The target is a beta/gamma crystallin from Simplicispira metamorpha, or possibly one domain of that protein. The site lies mostly along its beta strands, bordered by loop and helical residues.

Target sequence: MLGASAICLGFVSTISNAQTANPGTCEIYRDFDYKGASGNVVGNQQKGDAVIFTDQANAPADLVGFLSNKVGYRVFYDKSWNNSISSVKVAAGCTVELHGSLKMQQGSVMPFKSYTSDTPRFNAADNDKAQMVICRCK

Starting minibinder, 67 residues: SAELLLQWNMPDGSSIDIYEIEDDGETKYLVVFKDKNGNILKVKKVDNVEDIDLGDLIEELEELISQ

Backbone model:
């Protein structure tokens, strides 16, 4: 059965979970199973993207300064996504970081969870917990 | 040459795409509003990424669609 025979065409064609959005991106979804509103967040190796789930006026200035100036990320804002991520698609070589706090610790930020592959259903500990997302790709 | 940074998709299939561009030696940003069929409704050029708030852009997209 192992072998690239024509009989096994189905096994190659059934790797549908390998389909992600554009290369070099993390795709977040509001609902389980890649449903609901979604966003593609680019994880440029030189400049990653962060989306803070607050209004811009309410984002902590030290966090924004760290992300944009110290690390060099492009920082976006959408309060409607707060505590709302339920599934992700993650391009090869990418990591999507889920952050449950906007408070910096020891001059940095730490995610409560990072995914490196498509995850159609967050467990209860991770579901609807992110207050910021960062996409990093290598 | 434009480099996609972010694509924000609404449940109805409309979207906001944000690109980084080089304009006269300076980094600028294009915000592209699209309807659910992929038709471009509006393009804005923004000088600084700090001037981009997705919540505000979503409200603008909703107004453009309602026209």
């Amino acid at each position: 059965m192992l072998g690239a025979s024509a009989i096994c065409l189905g096994f190659v064609s059934t790797i549908s979970n390998a389909q992600t959005a554009n290369p070099g991106t993390c795709e977040i979804y509001r609902d389980f199973d890649y449903k609901g509103a979604s966003g593609n967040v680019v994880g440029n190796q030189q400049k990653g993207d962060a989306v803070i789930f607050t209004d811009q006026a309410n984002a902590p200035a030290d966090l924004v300064g760290f992300l944009s100036n110290k690390v060099g990320y492009r920082v976006f804002y959408d309060k409607s996504w707060n505590n709302s991520i339920s599934s992700v698609k993650v391009a090869a070589g990418c990591t999507v970081e889920l952050h449950g706090s906007l408070k910096m610790q020891q001059g940095s930020v730490m995610p409560f969870k990072s995914y490196t592959s498509d995850t159609p259903r967050f467990n209860a500990a991770d579901n609807d917990k992110a207050q910021m997302v960062i996409c990093r790709c290598k | 040459s434009a480099e996609l940074l972010l694509q924000w998709n609404m449940p109805d299939g409309s979207s906001i795409d944000i690109y980084e561009i080089e304009d006269d030696g300076e980094t600028k940003y294009l915000v592209v509003f699209k309807d659910k069929n992929g038709n471009i409704l509006k393009v804005k050029k923004v000088d600084n990424v700090e001037d981009i708030d997705l919540g505000d852009l979503i409200e603008e997209l909703e107004e453009l669609i309602s026209q």

The binder's first strand initially paired with the target backbone at Ser38, Asn40 and Val42, while several hydrophobic binder side chains gathered around target Phe76. All structures and binding effects described here were computed, not measured. Each variant was built on the template, meaning the best design up to that point.

## Variant 1: Q7K/D17S

Predicted affinity increased with Q7K/D17S, which became the template. Binder Lys7 kept the glutamine's backbone hydrogen bond to target Asn40 and also rested against that residue, while binder position 17 made no lasting target contact as either aspartate or serine. Lysine's long aliphatic stem may have contributed, but the mutations were not tested separately.

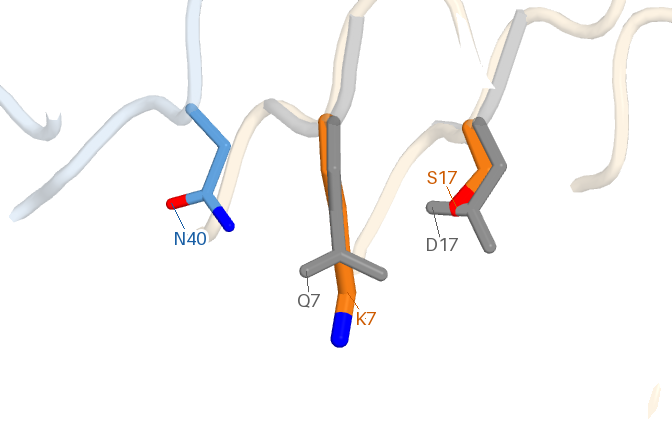
Q7K/D17S with target Asn40, showing old side chains in gray, new ones in orange and target residues in blue. Here and below, any dashes link polar atoms that lie close in one sampled model; the description keeps to bonds found in a majority of the models.

## Variant 2: E3D/K7M

E3D/K7M was predicted to bind worse and was dropped. Binder Glu3 had hydrogen-bonded to target Asn44, whereas the shorter Asp3 found no steady partner. Binder Met7 met target Asn40 much as lysine had. Lost reach at position 3 is therefore a plausible cause, though a cost from methionine cannot be excluded.

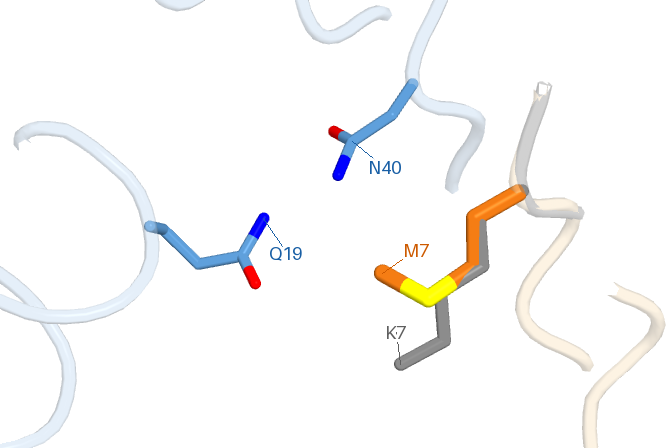
K7M beside target Gln19 and Asn40.

## Variant 3: L4Q/L54Y

The pair L4Q/L54Y was predicted to be very harmful. In the template, binder Leu4 only grazed target Val42, but binder Leu54 lay against target Phe76, Tyr77 and Asp78, sharing a backbone hydrogen bond with Tyr77. The variant could not be placed reliably on the target. Tyrosine's bulk and hydroxyl may have suited that spot poorly, although L4Q could also have mattered.

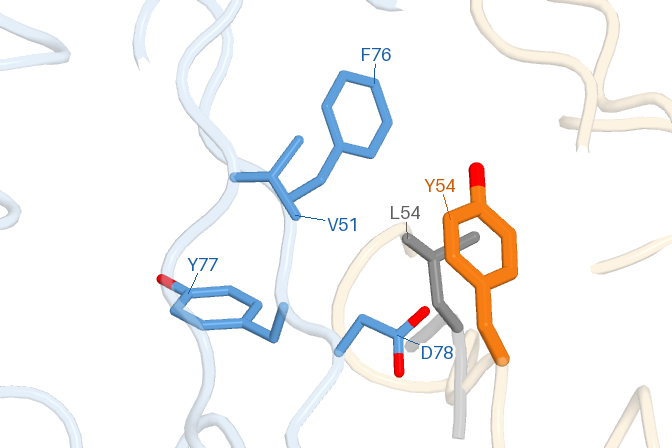
L54Y with target Val51, Phe76, Tyr77 and Asp78.

## Variant 4: L5R/W8V

With L5R/W8V, predicted affinity decreased sharply. Binder Leu5 had paired with the backbone of target Val42 and touched Arg74 and Phe76. Binder Trp8 had nestled among target Ile28, Gly39, Val41, Val51 and Trp81 while hydrogen-bonding to Asp78. No dependable complex emerged. Valine lacks the indole's size and hydrogen-bond donor, and an arginine near target Arg74 may have added repulsion.

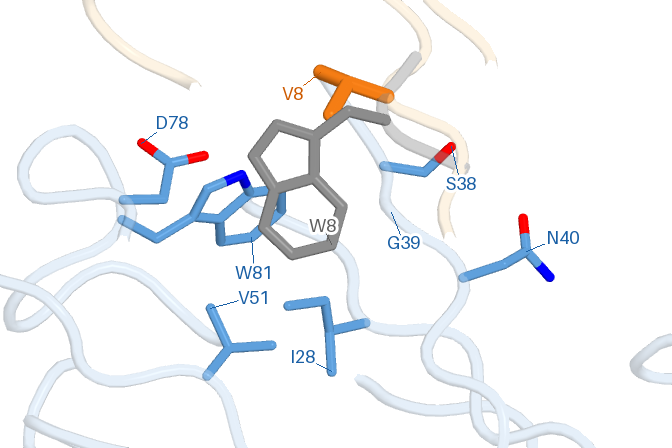
W8V amid target Ile28, Gly39, Val51, Asp78 and Trp81.

## Variant 5: N9H/E20K

N9H/E20K was expected to hurt binding severely. Binder Asn9 had hydrogen-bonded to target Ser38 through both backbone and side chain, and binder Glu20, on the second strand, had formed a salt bridge with target Arg74. Reversing that charge probably turned attraction into repulsion, but the modelled complex was too uncertain to show what either new residue did.

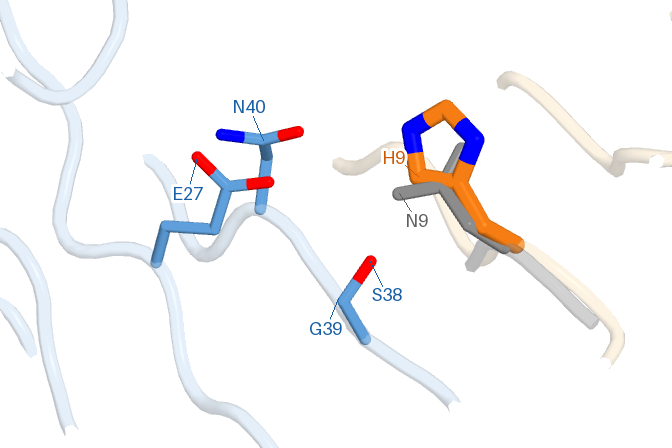
N9H near target Glu27, Ser38, Gly39 and Asn40.

## Variant 6: L6T/I58Q

Predicted affinity decreased for L6T/I58Q. Binder Leu6 had leaned on target Val41 and Phe76; threonine kept Phe76, lost Val41 and hydrogen-bonded to the Asn40 backbone. In the binder's helix, Gln58 formed hydrogen bonds with target Asp78 and Ser80, which isoleucine had only brushed.

Elsewhere, binder Glu3, Leu5 and Trp8 lost their hydrogen bonds to target Asn44, Val42 and Asp78, respectively. The new polar contacts apparently did not repay these losses and the reduced hydrophobic burial.

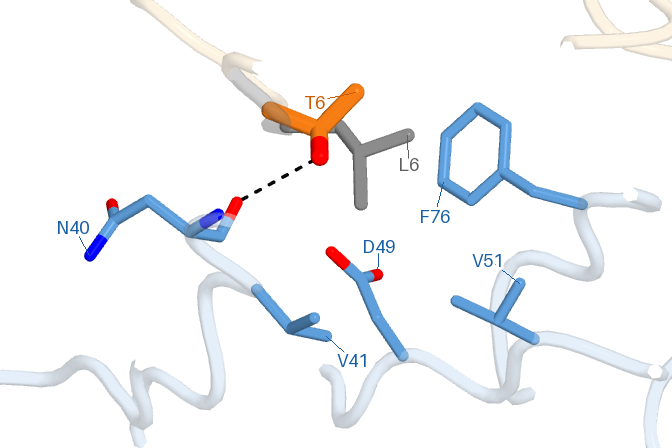
L6T with target Asn40, Val41, Asp49, Val51 and Phe76.

## Variant 7: I18R/I58V

The I18R/I58V variant was predicted to bind far worse. Binder Ile18 had reached from the second strand to target Phe76, while binder Ile58 sat at the fringe by target Asp78 and Ser80. No trustworthy bound arrangement was found. Placing a charge in the hydrophobic cluster seems the likelier problem, though it was not isolated.

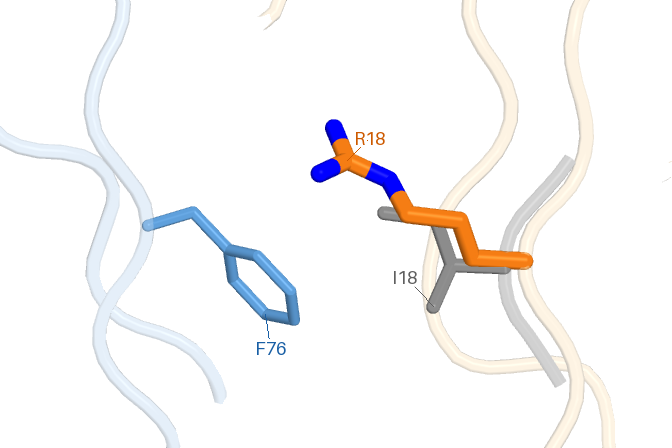
I18R next to target Phe76.

## Variant 8: L4F/L5V

L4F/L5V was predicted to be helpful and joined Q7K/D17S in the template. Where binder Leu4 had scarcely reached target Val42, Phe4 lay against both Asn40 and Val42. Binder Val5 retained leucine's contact with target Arg74 and Phe76, although the backbone hydrogen bond to Val42 disappeared. The broader aromatic surface and valine's preference for strands may each have contributed.

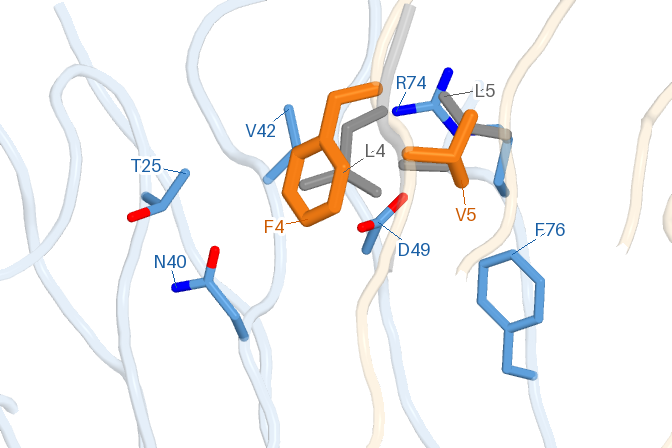
L4F/L5V with target Thr25, Asn40, Val42, Arg74 and Phe76.

## Variant 9: V5R/W8V

A large decrease in predicted affinity followed V5R/W8V. It replaced binder Val5, beside target Arg74 and Phe76, and binder Trp8, which occupied the patch by target Val51 and Trp81 and bonded to Asp78. As in variant 4, the binder had no reliable placement. Because the same substitutes again arrived together, their separate costs remained unknown.

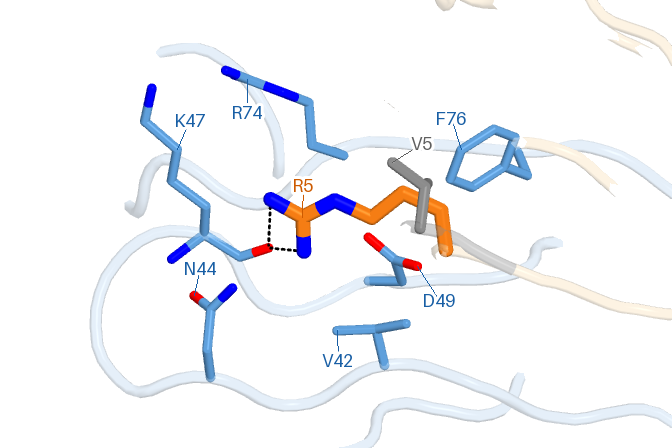
V5R among target Val42, Lys47, Asp49, Arg74 and Phe76.

## Variant 10: K7T/E50A/L54I

Together, K7T/E50A/L54I were predicted to be harmful. Binder positions 7, 50 and 54 kept their backbone hydrogen bonds to target Asn40, Gln56 and Tyr77, respectively, and Ile54 touched target Phe76 and Asp78 as leucine had. The contacts did not explain the decline.

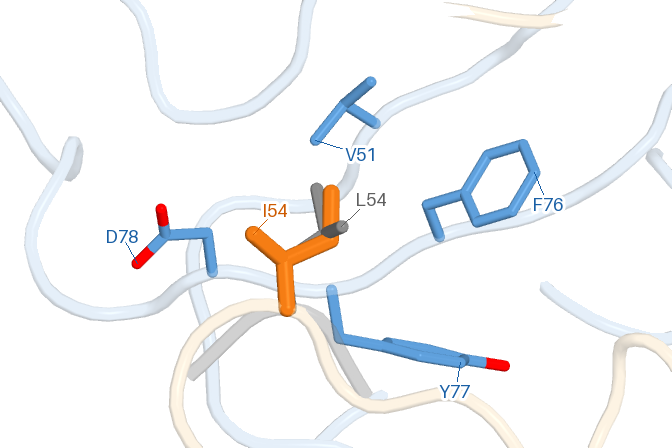
L54I beside target Val51, Phe76, Tyr77 and Asp78.

## Variant 11: I18L/V49A/L54A

I18L/V49A/L54A was expected to hurt greatly. All the replaced binder residues had touched target Phe76, with Val49 also meeting target Arg74 and Leu54 engaging target Tyr77 and Asp78. The variant gave no convincing complex. The alanines plausibly removed too much hydrophobic surface around the target's ring, and leucine's different branching at position 18 may have added to the effect.

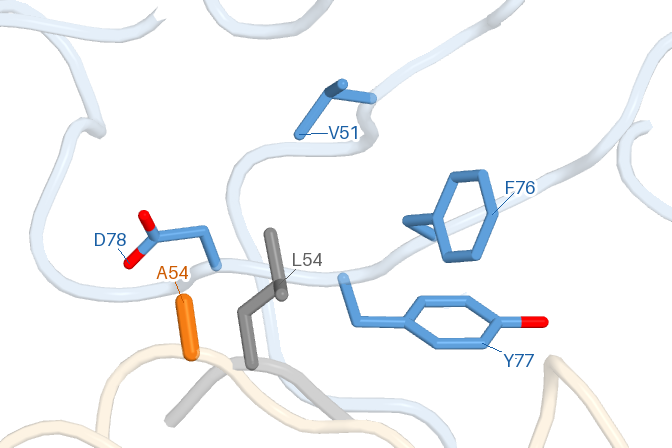
L54A with target Val51, Phe76, Tyr77 and Asp78.

## Variant 12: N9L/P11S/I40F

The binder carrying N9L/P11S/I40F was predicted to bind better and became the template. Its Leu9 preserved the backbone pairing with target Ser38 but gave up asparagine's side-chain interactions there. Binder Ser11 only skimmed target Ala37, where proline had rested, and binder position 40, in a loop, had no steady target contact before or after. These thinner contacts did not account for the gain, which may have arisen within the binder's own fold.

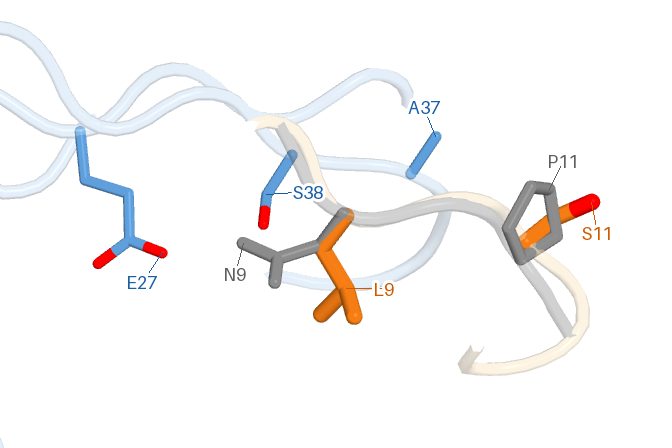
N9L/P11S near target Glu27, Ala37 and Ser38.

## Variant 13: L6Y/W8Y

Predicted affinity decreased steeply with L6Y/W8Y. Binder Leu6 had fitted against target Val41 and Phe76, next to binder Trp8 on its largely hydrophobic patch. The new binding geometry was uncertain. Tyrosine may have been too bulky or polar at position 6, and at position 8 it may have failed to reproduce the indole's shape and bond to target Asp78.

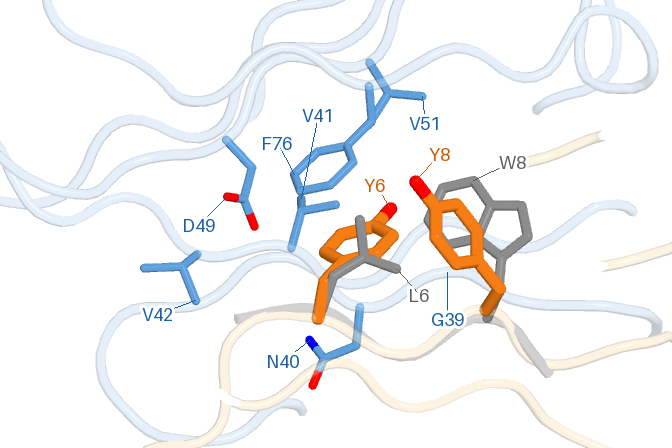
L6Y/W8Y laid onto the template's pose, with target Gly39, Val41, Val51 and Phe76.

## Variant 14: W8F/L9E

W8F/L9E was predicted to be strongly harmful. Binder Trp8 had hydrogen-bonded to target Asp78, and binder Leu9 had paired with the Ser38 backbone of the target; their replacements could not be located with confidence. Phenylalanine is aromatic but smaller than tryptophan and has no side-chain donor, which may explain the loss. The added charge at position 9 could have contributed too.

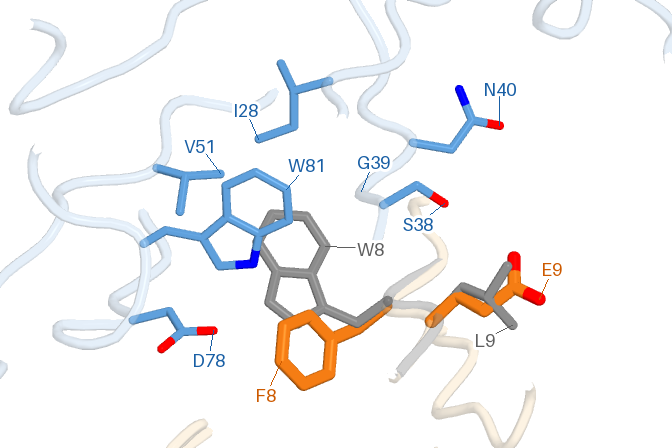
W8F/L9E superimposed on the template's pose, with target Ile28, Ser38, Val51, Asp78 and Trp81.

## Variant 15: W8F/I52L

Much worse binding was predicted for W8F/I52L. Besides replacing binder Trp8, it reshaped binder Ile52, a loop residue resting on target Phe76, and no credible complex resulted. A second setback for phenylalanine, this time with a conservative partner mutation, suggested that aromaticity alone was insufficient at position 8, without proving it.

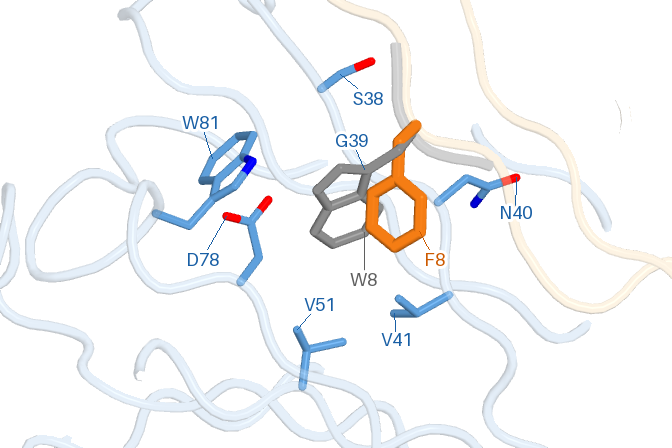
W8F laid onto the template's pose, with target Gly39, Val41, Val51, Asp78 and Trp81.

## Variant 16: V49D/L54F

V49D/L54F was expected to hurt. Binder Asp49 lost valine's hold on target Arg74 and Phe76, forming no steady salt bridge in exchange. Binder Phe54 maintained leucine's contacts with target Phe76, Tyr77 and Asp78.

Elsewhere, binder Trp8 and Tyr29 settled against target Asp78 and Arg74, respectively, and binder Asp51 gained a hydrogen bond to target Gln56. The loss of hydrophobic contact at position 49 may have outweighed these additions.

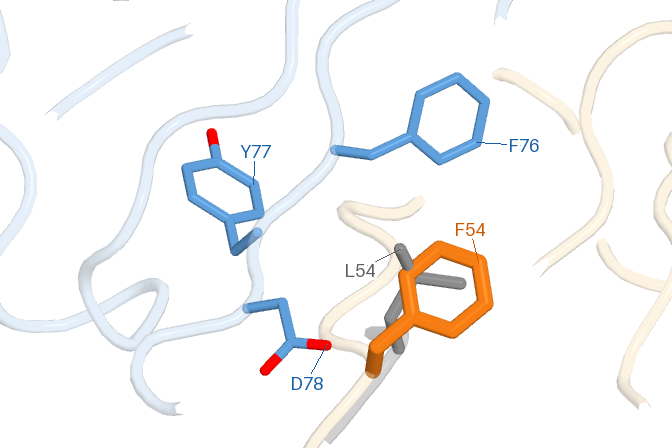
L54F against target Phe76, Tyr77 and Asp78.

## Variant 17: V49Y/E50T/I52M

With V49Y/E50T/I52M, predicted affinity decreased greatly, so the template stayed unchanged. Binder Val49 and Ile52 had touched target Phe76, Val49 had also met target Arg74, and binder Glu50 had brushed target Gln56. None of the replacements kept a steady target contact, suggesting that this loop's fit relied on compact, branched side chains.

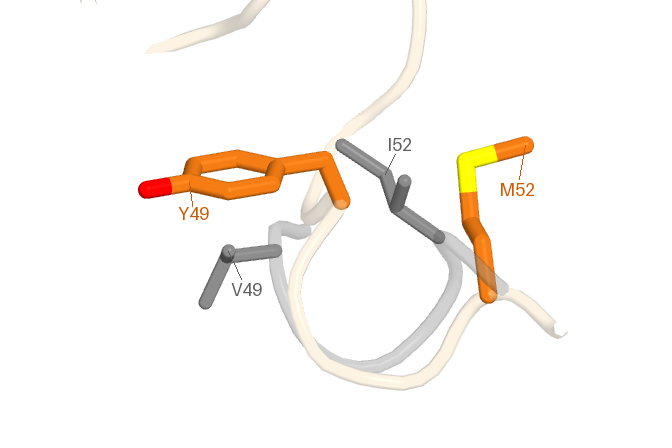
V49Y/I52M with the old binder laid onto the new pose, where no target residue is close enough to be drawn.

## The final design

Variant 12 was the best overall, carrying L4F/L5V/Q7K/N9L/P11S/D17S/I40F. It was predicted to bind far better than the starting design, with a confidently modelled interface.

Final sequence: SAEFVLKWLMSDGSSISIYEIEDDGETKYLVVFKDKNGNFLKVKKVDNVEDIDLGDLIEELEELISQ

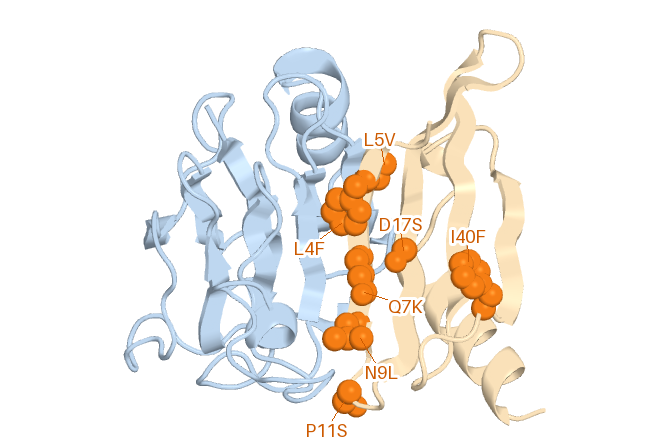
The whole final complex, with the target in pale blue, the binder in pale orange and side chains that differ from the start as orange spheres.

## What this target wants

The predictions favored a binder strand whose positions 7 and 9 paired with the backbones of target Asn40 and Ser38. On that strand, they favored tryptophan at position 8, covering target Gly39, Val41, Val51 and Trp81 and bonding to Asp78. The best design also placed an aromatic ring at position 4 across target Thr25, Asn40 and Val42.

Around target Phe76, the predictions favored aliphatic side chains: binder Val5, Leu6, Val49, Ile52 and Leu54, the last also pairing with the backbone of target Tyr77. Acidic residues complemented the nearby positive charges, with binder Glu3 bridging to target Lys47 and binder Glu20 to target Lys47 and Arg74.

Mutations always came in groups, so individual preferences remain inferences. With that limit, the predictions argued against replacing binder Trp8, reversing the charge at position 20, or putting charged residues, alanines or tyrosines into the cluster around target Phe76. They also gave no support for trading that hydrophobic contact for extra hydrogen bonds.